# Sequence changes in an antibody Fv against LYR motif-containing protein 2

## The target and the starting design

The target is LYR motif-containing protein 2 from Zygoptera, the damselflies; the chain used here may be one domain of a longer protein. The binder is an antibody Fv, with a heavy chain variable domain (HC) and a light chain variable domain (LC). Residues are numbered sequentially along each chain as shown, not by an antibody scheme.

Target sequence: MAGKITPTLSLKQFMMRKQVLGLYRSILRTIREVPGEKNKKELKDWVRADFRSNMHVIDENAVKVLLQHGKTFQEELRRSLSMSR

Starting design, HC and LC: VH: EVKLLESGGGLVQPGGSLKLSCAASGFKDDLNLLNWVRQAPGKGLEWIGEIIPNINMKNYTPSLKDKFIISRDNAKNTLYLQMIKVRSEDTALYYCVRLGLKSMSLESWGQGTLVTVSA VL: QAVVTQESALTTSPGETVTLTCRSSTGGVPNAPNMNWVQEKPDHLFTGLIGGASNRLPGVPARFSGSLIGDKAALTITGAQTEDEAIYFCALIRLMGNVFGGGTKLTVL

Predicted structure:
């Protein structure tokens, strides 16, 4: 059990965590464009809470669902910002 | 204190359309995530969609996004649900629900408005 | 795809302690953070009870408490009363869209 049967799975899990962290940071960057400091703070806090609630998910299919969910959130946020001009 | 009152429900024929309203009193400067949720007779709760009115950000249950349009009138503190080409399966009580983003909590529920789709 | 599951029905008696449970999953993998509890009284009247898994909302009687037990969210009613006969829904709060459980009908006899 120790180490020898998990190196590839650990690497895959590590790479998927990097994808999740990358998306999370990208969403926070998009939130910087939101008008109003209070709006920005509340959205950031909400996104952070969602990340914390999902940060320990390691199943590949579950992580893919969460990544698509986060990408959809970012797309809708970007759409709302482009329309608010 | 935020209070929510739905209206605009009633009898509608299959294929028809209907626009529901949710009047919010006590609407604050804080971000609010306003949701439409429905309950068909004898069934549980189904999330329809949401809007953050301050930034006009919307999201829908994927299977319902062609059937419903969420909009808002911030001057009137009113949220709308436009129903398009209704079917008998859309018969339900429709609720407006506020999620407080600071609390992460479904803090306020309206009393619901009944939509009945009948030939 | 998130799924939220609850007991379909529970029966208790006045004065008893009863615990309702709620389990969420994403892609079939359990996760239970940020669950809300909502009460439906007869007449289809909904009231929020618990937010953030354990925070009692204003005006909610102290006999209601929320907790996380293992991979489940739990609603405990300490000293159930006849007026607590209701349907209890849990809700997973997500970034895009909330997911409701099927509801637990609590009978108080």

No laboratory measurement supports what follows: the structures are computed, and each effect is called from the score a structure prediction model gives the interface.

In the starting model, the Fv sits on a mostly helical face of the target. The HC covers one side. Asp30 forms a salt bridge with target Lys38 but also lies near target Glu42, which has the same charge. Leu31 packs against target Asn39 and Leu43, and its backbone hydrogen-bonds to Glu42. Leu33, Leu101 and Met104 gather around target Trp46, and Met57 lies on target Phe73, Glu76 and Leu77. From the LC, Leu95 fills a pocket lined by target Trp46, Val47, Asp50 and Phe73, while Met96 lies alongside on His69, Thr72, Phe73 and Glu76. The first LC loop reaches the target around Ser53, Asn54, Asp59, Ala62 and Val65.

Each variant below is built on the best design so far, called the template.

## 1. HC Lys102Ser

Lys102 lies in the third HC loop. In the template it packs against target Glu42, of opposite charge, while sitting close to the like-charged target Lys38. The change replaces this long, charged side chain with a short, neutral one.

The thing to know about Lys102Ser is that it is predicted to weaken the interaction with the target. The starting design remains the template. Ser102 only grazes Glu42, so a likely reason is the loss of a long, positively charged partner for that residue.

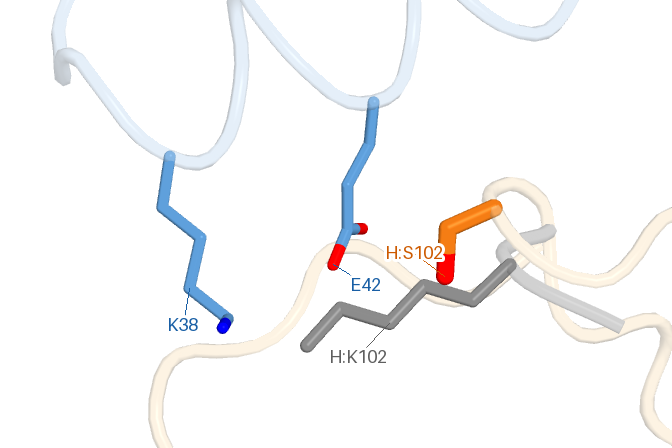
Close-up of HC Lys102Ser, old side chain gray and new one orange, with target Lys38 and Glu42 in blue. Here and below, any dashes link polar atoms that lie close in one sampled model; the text goes by what most predictions agree on, which may be fewer bonds.

## 2. LC Ala32Asp

Ala32 is in the first LC loop and has no steady contact with the target. The change puts a negatively charged side chain in place of a small methyl group.

The binder bearing Ala32Asp is expected to stick to the target worse than the template, which is therefore kept. Asp32 makes only a marginal contact with target Ser53. The contacts alone do not explain the loss.

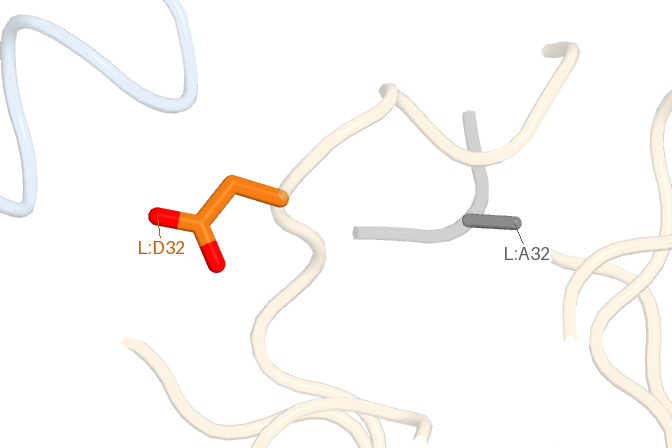
Close-up of LC Ala32Asp, with the old binder laid onto the new pose; no target residue is close enough to be drawn.

## 3. LC Ala32Asp/Pro33Ser/Arg94Phe

This variant brings back Ala32Asp with two further LC changes. In the template, Pro33 packs on target Ser53, and Arg94, in the third LC loop, touches target Trp46, Asp50 and His69 only lightly.

The combined Ala32Asp/Pro33Ser/Arg94Phe change is predicted to help binding, and this variant becomes the template. Phe94 now packs on target Val65, Leu66 and His69. Ser33 keeps only a slight contact with Ser53, Asp32 has no steady one, and HC Leu99 gains packing on Trp46. The aromatic ring at position 94 probably suits this largely nonpolar patch better than a charged arginine. Even so, Pro33Ser and Arg94Phe are not tested apart, so the gain belongs to the set.

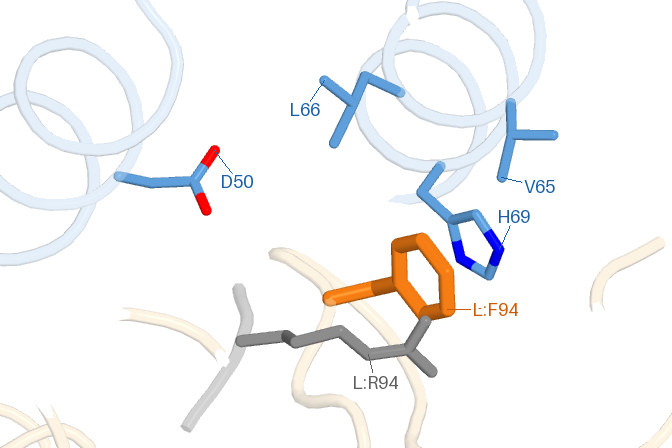
Close-up of LC Arg94Phe, with target Asp50, Val65, Leu66 and His69.

## 4. HC Asp30Asn

Asp30, in the first HC loop, holds a salt bridge with target Lys38 while lying close to target Glu42. Asparagine is nearly the same size but carries no charge.

Carrying Asp30Asn, the binder is predicted to attach to the target more firmly, and the variant becomes the new template. Asn30 still packs on Lys38, hydrogen-bonds to target Asn39, and makes a backbone hydrogen bond to Glu42. The salt bridge is gone, but so is the like charge facing Glu42, and that relief may outweigh the loss.

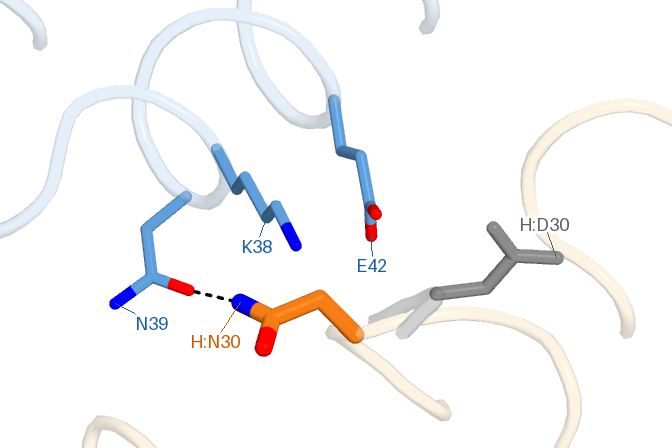
Close-up of HC Asp30Asn, with target Lys38, Asn39 and Glu42.

## 5. HC Met57Pro

Met57, in the second HC loop, lays a long, flexible, nonpolar side chain across target Phe73, Glu76 and Leu77. Proline is shorter and rigid.

The thing to know about Met57Pro is that it is predicted to weaken the interaction with the target severely. The template stands. Pro57 packs only on Glu76. HC Asn56 gains a backbone hydrogen bond to target Ser80, but LC Asn31 loses its hydrogen bond to target Asn54, and LC Met96 no longer packs on Glu76. The likeliest cause is the loss of nonpolar cover over Phe73 and Leu77.

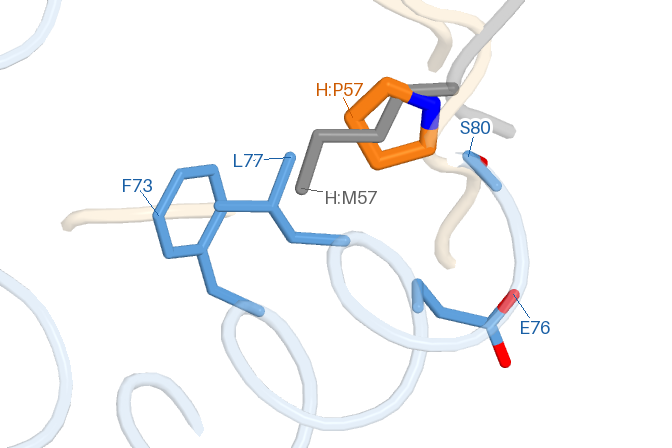
Close-up of HC Met57Pro, with target Phe73, Glu76, Leu77 and Ser80.

## 6. LC Thr26Trp

Thr26 stands at the edge of the interface, in the first LC loop, and packs on target Val65. The change introduces the largest of the natural side chains.

The binder bearing Thr26Trp is predicted to stick to the target about as well as the template, which is retained. Trp26 spreads over target Asn61, Ala62 and Val65, and HC Asn30 now also packs on Glu42. Against this, LC Asn34 loses a hydrogen bond to target Asn54. The wider contact at this edge seems to bring no net benefit, perhaps because it is offset by that loss.

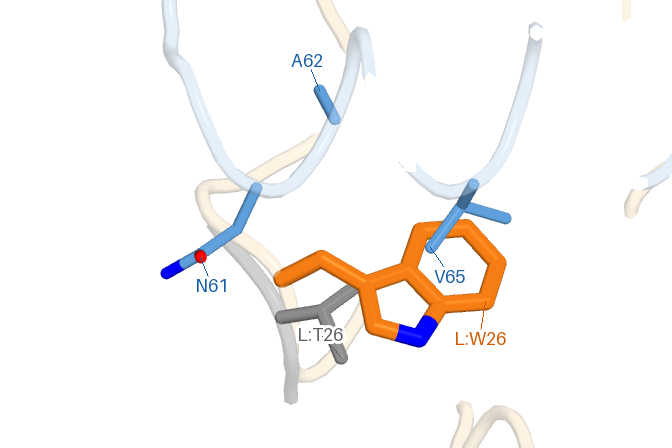
Close-up of LC Thr26Trp, with target Asn61, Ala62 and Val65.

## 7. LC Met96Val

Met96, in the third LC loop, makes a backbone hydrogen bond to target His69 and packs its side chain on target Phe73 and Glu76. Valine is also nonpolar, but shorter.

The Met96Val change is predicted to help binding, and the variant becomes the template. Val96 keeps the backbone hydrogen bond and packs on target Thr72 and Phe73, while HC Asn59 takes up packing on Glu76. Some contacts vanish: Thr26 leaves Val65, and Asn31 and Asn34 lose their hydrogen bonds to Asn54. One plausible reading is that a compact nonpolar group suits Phe73 while leaving charged Glu76 to a polar neighbor, though the contact changes are mixed.

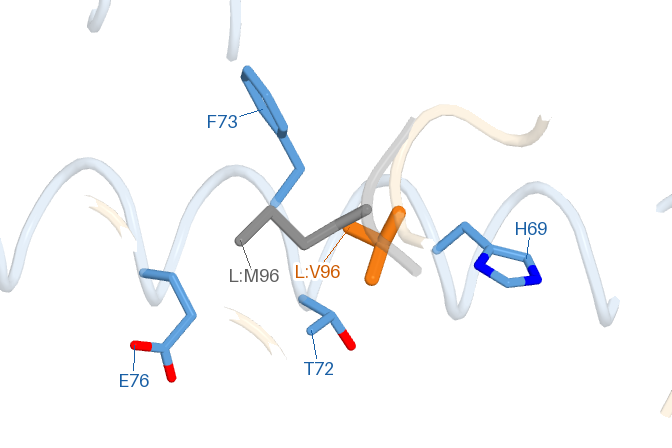
Close-up of LC Met96Val, with target His69, Thr72, Phe73 and Glu76.

## 8. LC Ile93Pro

Ile93 has no steady contact with the target, but it sits in the third LC loop just ahead of Phe94, Leu95 and Val96, which do.

Carrying Ile93Pro, the binder is expected to attach to the target far less firmly, and the template is unchanged. The model settles on no trustworthy placement, so new contacts cannot be read. Because proline restricts the backbone, it may disturb the loop that presents the next three residues.

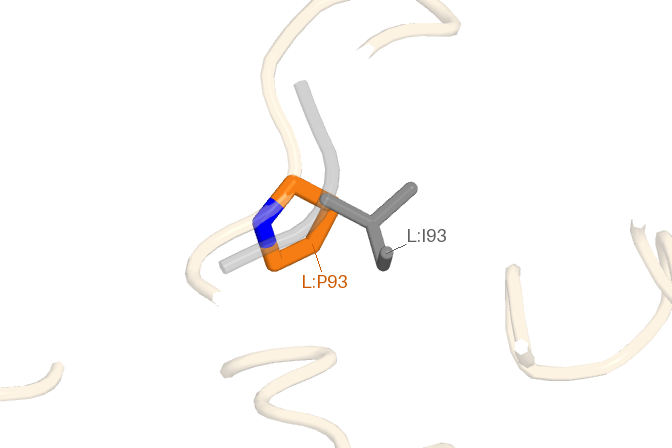
Close-up of LC Ile93Pro, laid onto the earlier design's pose; no target residue is close enough to be drawn.

## 9. HC Pro53Leu

Pro53 belongs to the second HC loop and has no steady contact with the target. Leucine would offer a more flexible nonpolar side chain.

The thing to know about Pro53Leu is that it is predicted to leave the interaction with the target essentially alone. The template stays. Leu53 does not make steady contact either, which fits the lack of effect.

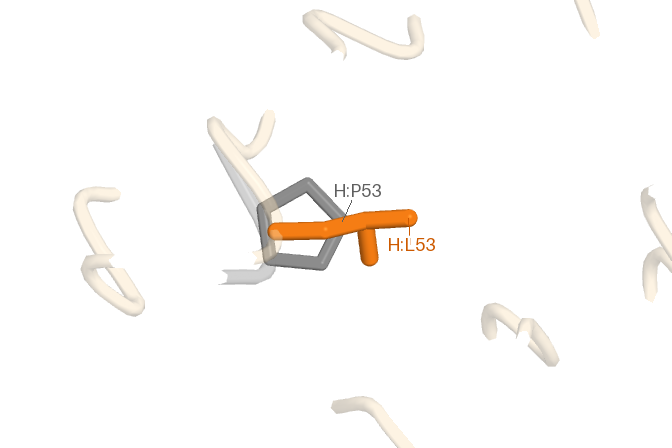
Close-up of HC Pro53Leu; no target residue is close enough to be drawn.

## 10. HC Pro53Leu/LC Gly28Ala/LC Asn34Gly

Pro53Leu returns here with two changes in the first LC loop. Gly28 has no steady contact, and Asn34 only brushes target Ser53 and Asn54.

The binder bearing all three changes is predicted to stick to the target about as well as the template, which again stays in place. None of the new residues makes steady contact. Asn34 had little contact to lose, which may be why the set is tolerated, although the two LC changes are not separated.

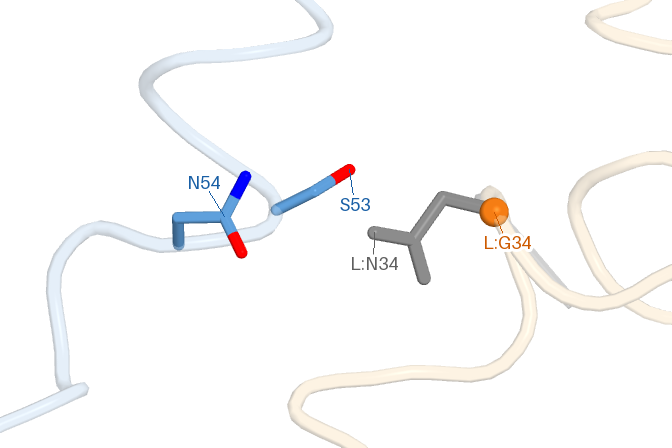
Close-up of LC Asn34Gly, with target Ser53 and Asn54.

## 11. LC Leu95Glu

Leu95 is the third LC loop's central contact, packed among target Trp46, Val47, Asp50 and Phe73. The change puts a negative charge there.

The Leu95Glu change is predicted to hurt binding badly, and the template is kept. No dependable pose emerges, so there are no new contacts to describe. A charged group is a poor match for the nonpolar side chains here, and it would also share its charge with Asp50.

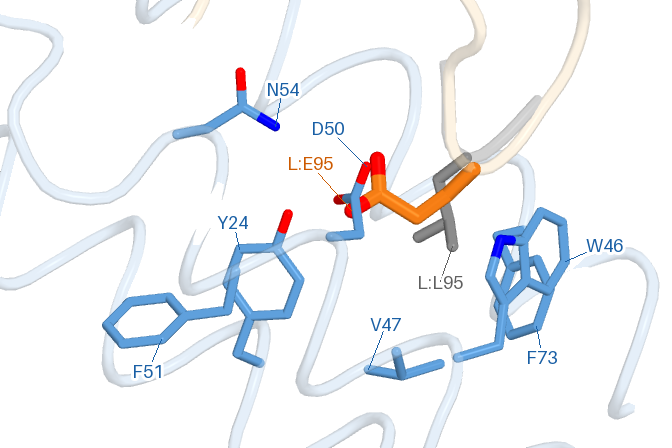
Close-up of LC Leu95Glu, laid onto the earlier design's pose, with target Tyr24, Trp46, Val47, Asp50, Phe51, Asn54 and Phe73.

## 12. HC Ile55Ser

Ile55, in the second HC loop, lightly touches target Asn39, Leu43, Leu77 and Ser80. Serine is smaller and polar.

Carrying Ile55Ser, the binder is predicted to attach to the target far less firmly, so the template does not change. Here too the predicted placement is unreliable. Loss of a nonpolar side chain near Leu43 and Leu77 may contribute, but such light contacts do not fully account for so large a drop.

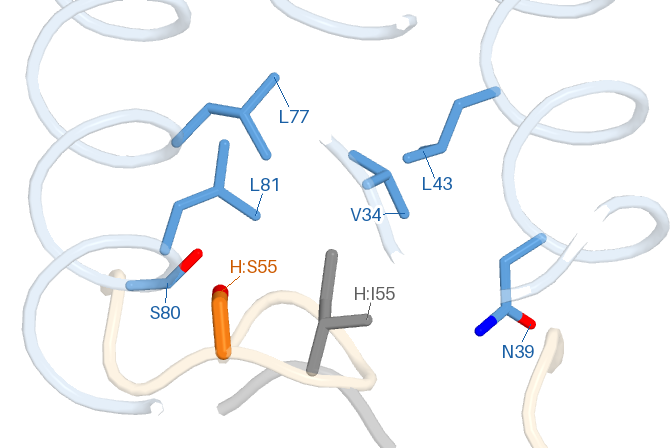
Close-up of HC Ile55Ser, laid onto the earlier design's pose, with target Val34, Asn39, Leu43, Leu77, Ser80 and Leu81.

## 13. HC Leu33Ile/LC Thr26Val/LC Asn34Tyr

In the template, HC Leu33 packs on target Trp46, LC Thr26 on target Ala62, and LC Asn34 grazes Ser53 and Asn54. The first two changes are modest in size; the third adds a large aromatic side chain.

The thing to know about this trio is that it is predicted to leave the interaction with the target about as it was. The template is retained. Ile33 still packs on Trp46 and Val26 on Ala62, while Tyr34 now packs on target Asp50 and Ser53. The first two contacts are preserved by similar side chains, but the individual effects remain unresolved.

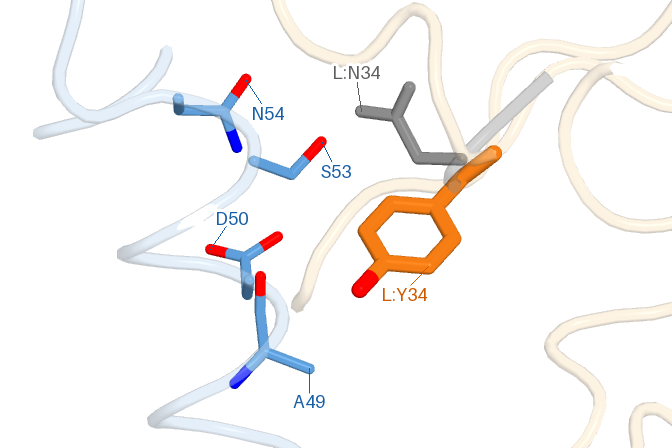
Close-up of LC Asn34Tyr, with target Ala49, Asp50, Ser53 and Asn54.

## 14. HC Ile55Phe

This variant revisits position 55, replacing isoleucine, with its light contacts to Asn39, Leu43, Leu77 and Ser80, by a larger aromatic residue.

The binder bearing Ile55Phe is expected to stick to the target about as well as the template, which is carried on. Phe55 packs on target Val34, Asn39 and Leu43, and HC Met104 gains packing on Ala49. The position appears to accept a bulkier side chain as long as it is nonpolar.

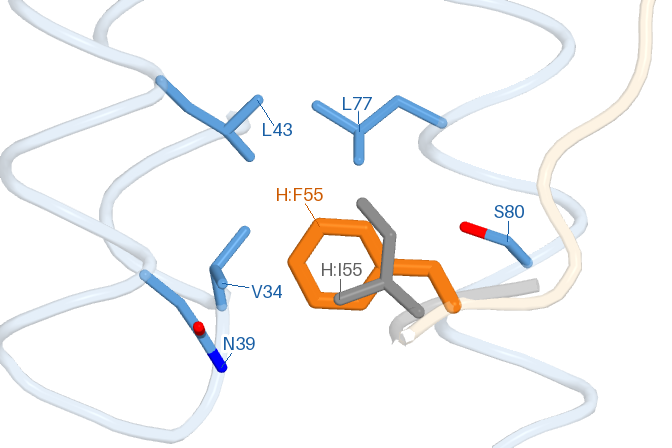
Close-up of HC Ile55Phe, with target Val34, Asn39, Leu43, Leu77 and Ser80.

## 15. HC Asn30Asp/Asn59Lys/Leu101Phe

Three HC changes come together. Asn30 packs on target Lys38 and Glu42 and hydrogen-bonds to Asn39; Asn59 packs on Glu76; Leu101 packs on Trp46.

The combined Asn30Asp/Asn59Lys/Leu101Phe change is predicted to hurt binding severely, and the template stands. Asp30 restores the salt bridge to Lys38 along with the like charge near Glu42. Lys59 packs on Thr72 instead of Glu76, Phe101 packs on Glu42 as well as Trp46, and LC Phe94 loses Val65. The returning charge at position 30 may contribute, but the variant does not divide the loss among its changes.

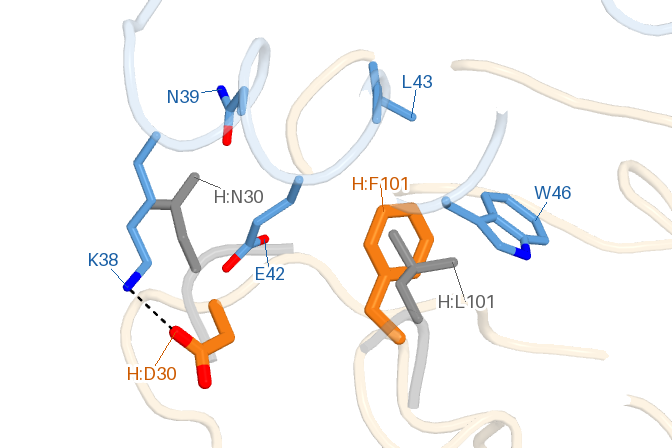
Close-up of HC Asn30Asp and Leu101Phe, with target Lys38, Asn39, Glu42, Leu43 and Trp46.

## The final design

The best design is the Met96Val variant, which also carries HC Asp30Asn and LC Ala32Asp, Pro33Ser and Arg94Phe. It is predicted to bind far better than the starting design, and its modelled interface is confident. Whether it binds in reality is unknown.

Final design, HC and LC: VH: EVKLLESGGGLVQPGGSLKLSCAASGFKDNLNLLNWVRQAPGKGLEWIGEIIPNINMKNYTPSLKDKFIISRDNAKNTLYLQMIKVRSEDTALYYCVRLGLKSMSLESWGQGTLVTVSA VL: QAVVTQESALTTSPGETVTLTCRSSTGGVPNDSNMNWVQEKPDHLFTGLIGGASNRLPGVPARFSGSLIGDKAALTITGAQTEDEAIYFCALIFLVGNVFGGGTKLTVL

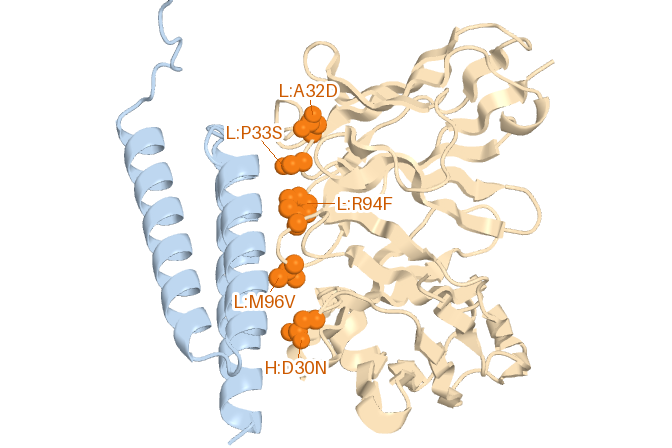
The whole final complex, target pale blue and binder pale orange, with the side chains that differ from the start as orange spheres.

## What this target wants from a binder

The predictions favor a nonpolar core framed by selected polar contacts. At its center, LC Leu95 meets Trp46, Val47 and Phe73, where a negative charge is strongly disfavored. HC Met57 should stay long and nonpolar over Phe73 and Leu77, and HC Ile55 should stay nonpolar: phenylalanine is tolerated there, serine is not. Beside them, LC position 96 favors compact valine over methionine, and an aromatic residue at LC 94 is a promising match for Val65, Leu66 and His69, although its benefit was seen only in combination.

Around Lys38 and Glu42, charge needs care. Neutral asparagine is favored over aspartate at HC 30, whereas the lysine at HC 102 is worth keeping. At the edge, LC 26 tolerates varied side chains with little predicted gain, and HC 53 can change without effect. Proline is best avoided at LC 93, even though that residue does not touch the target, and LC Ala32Asp has no support as a change on its own.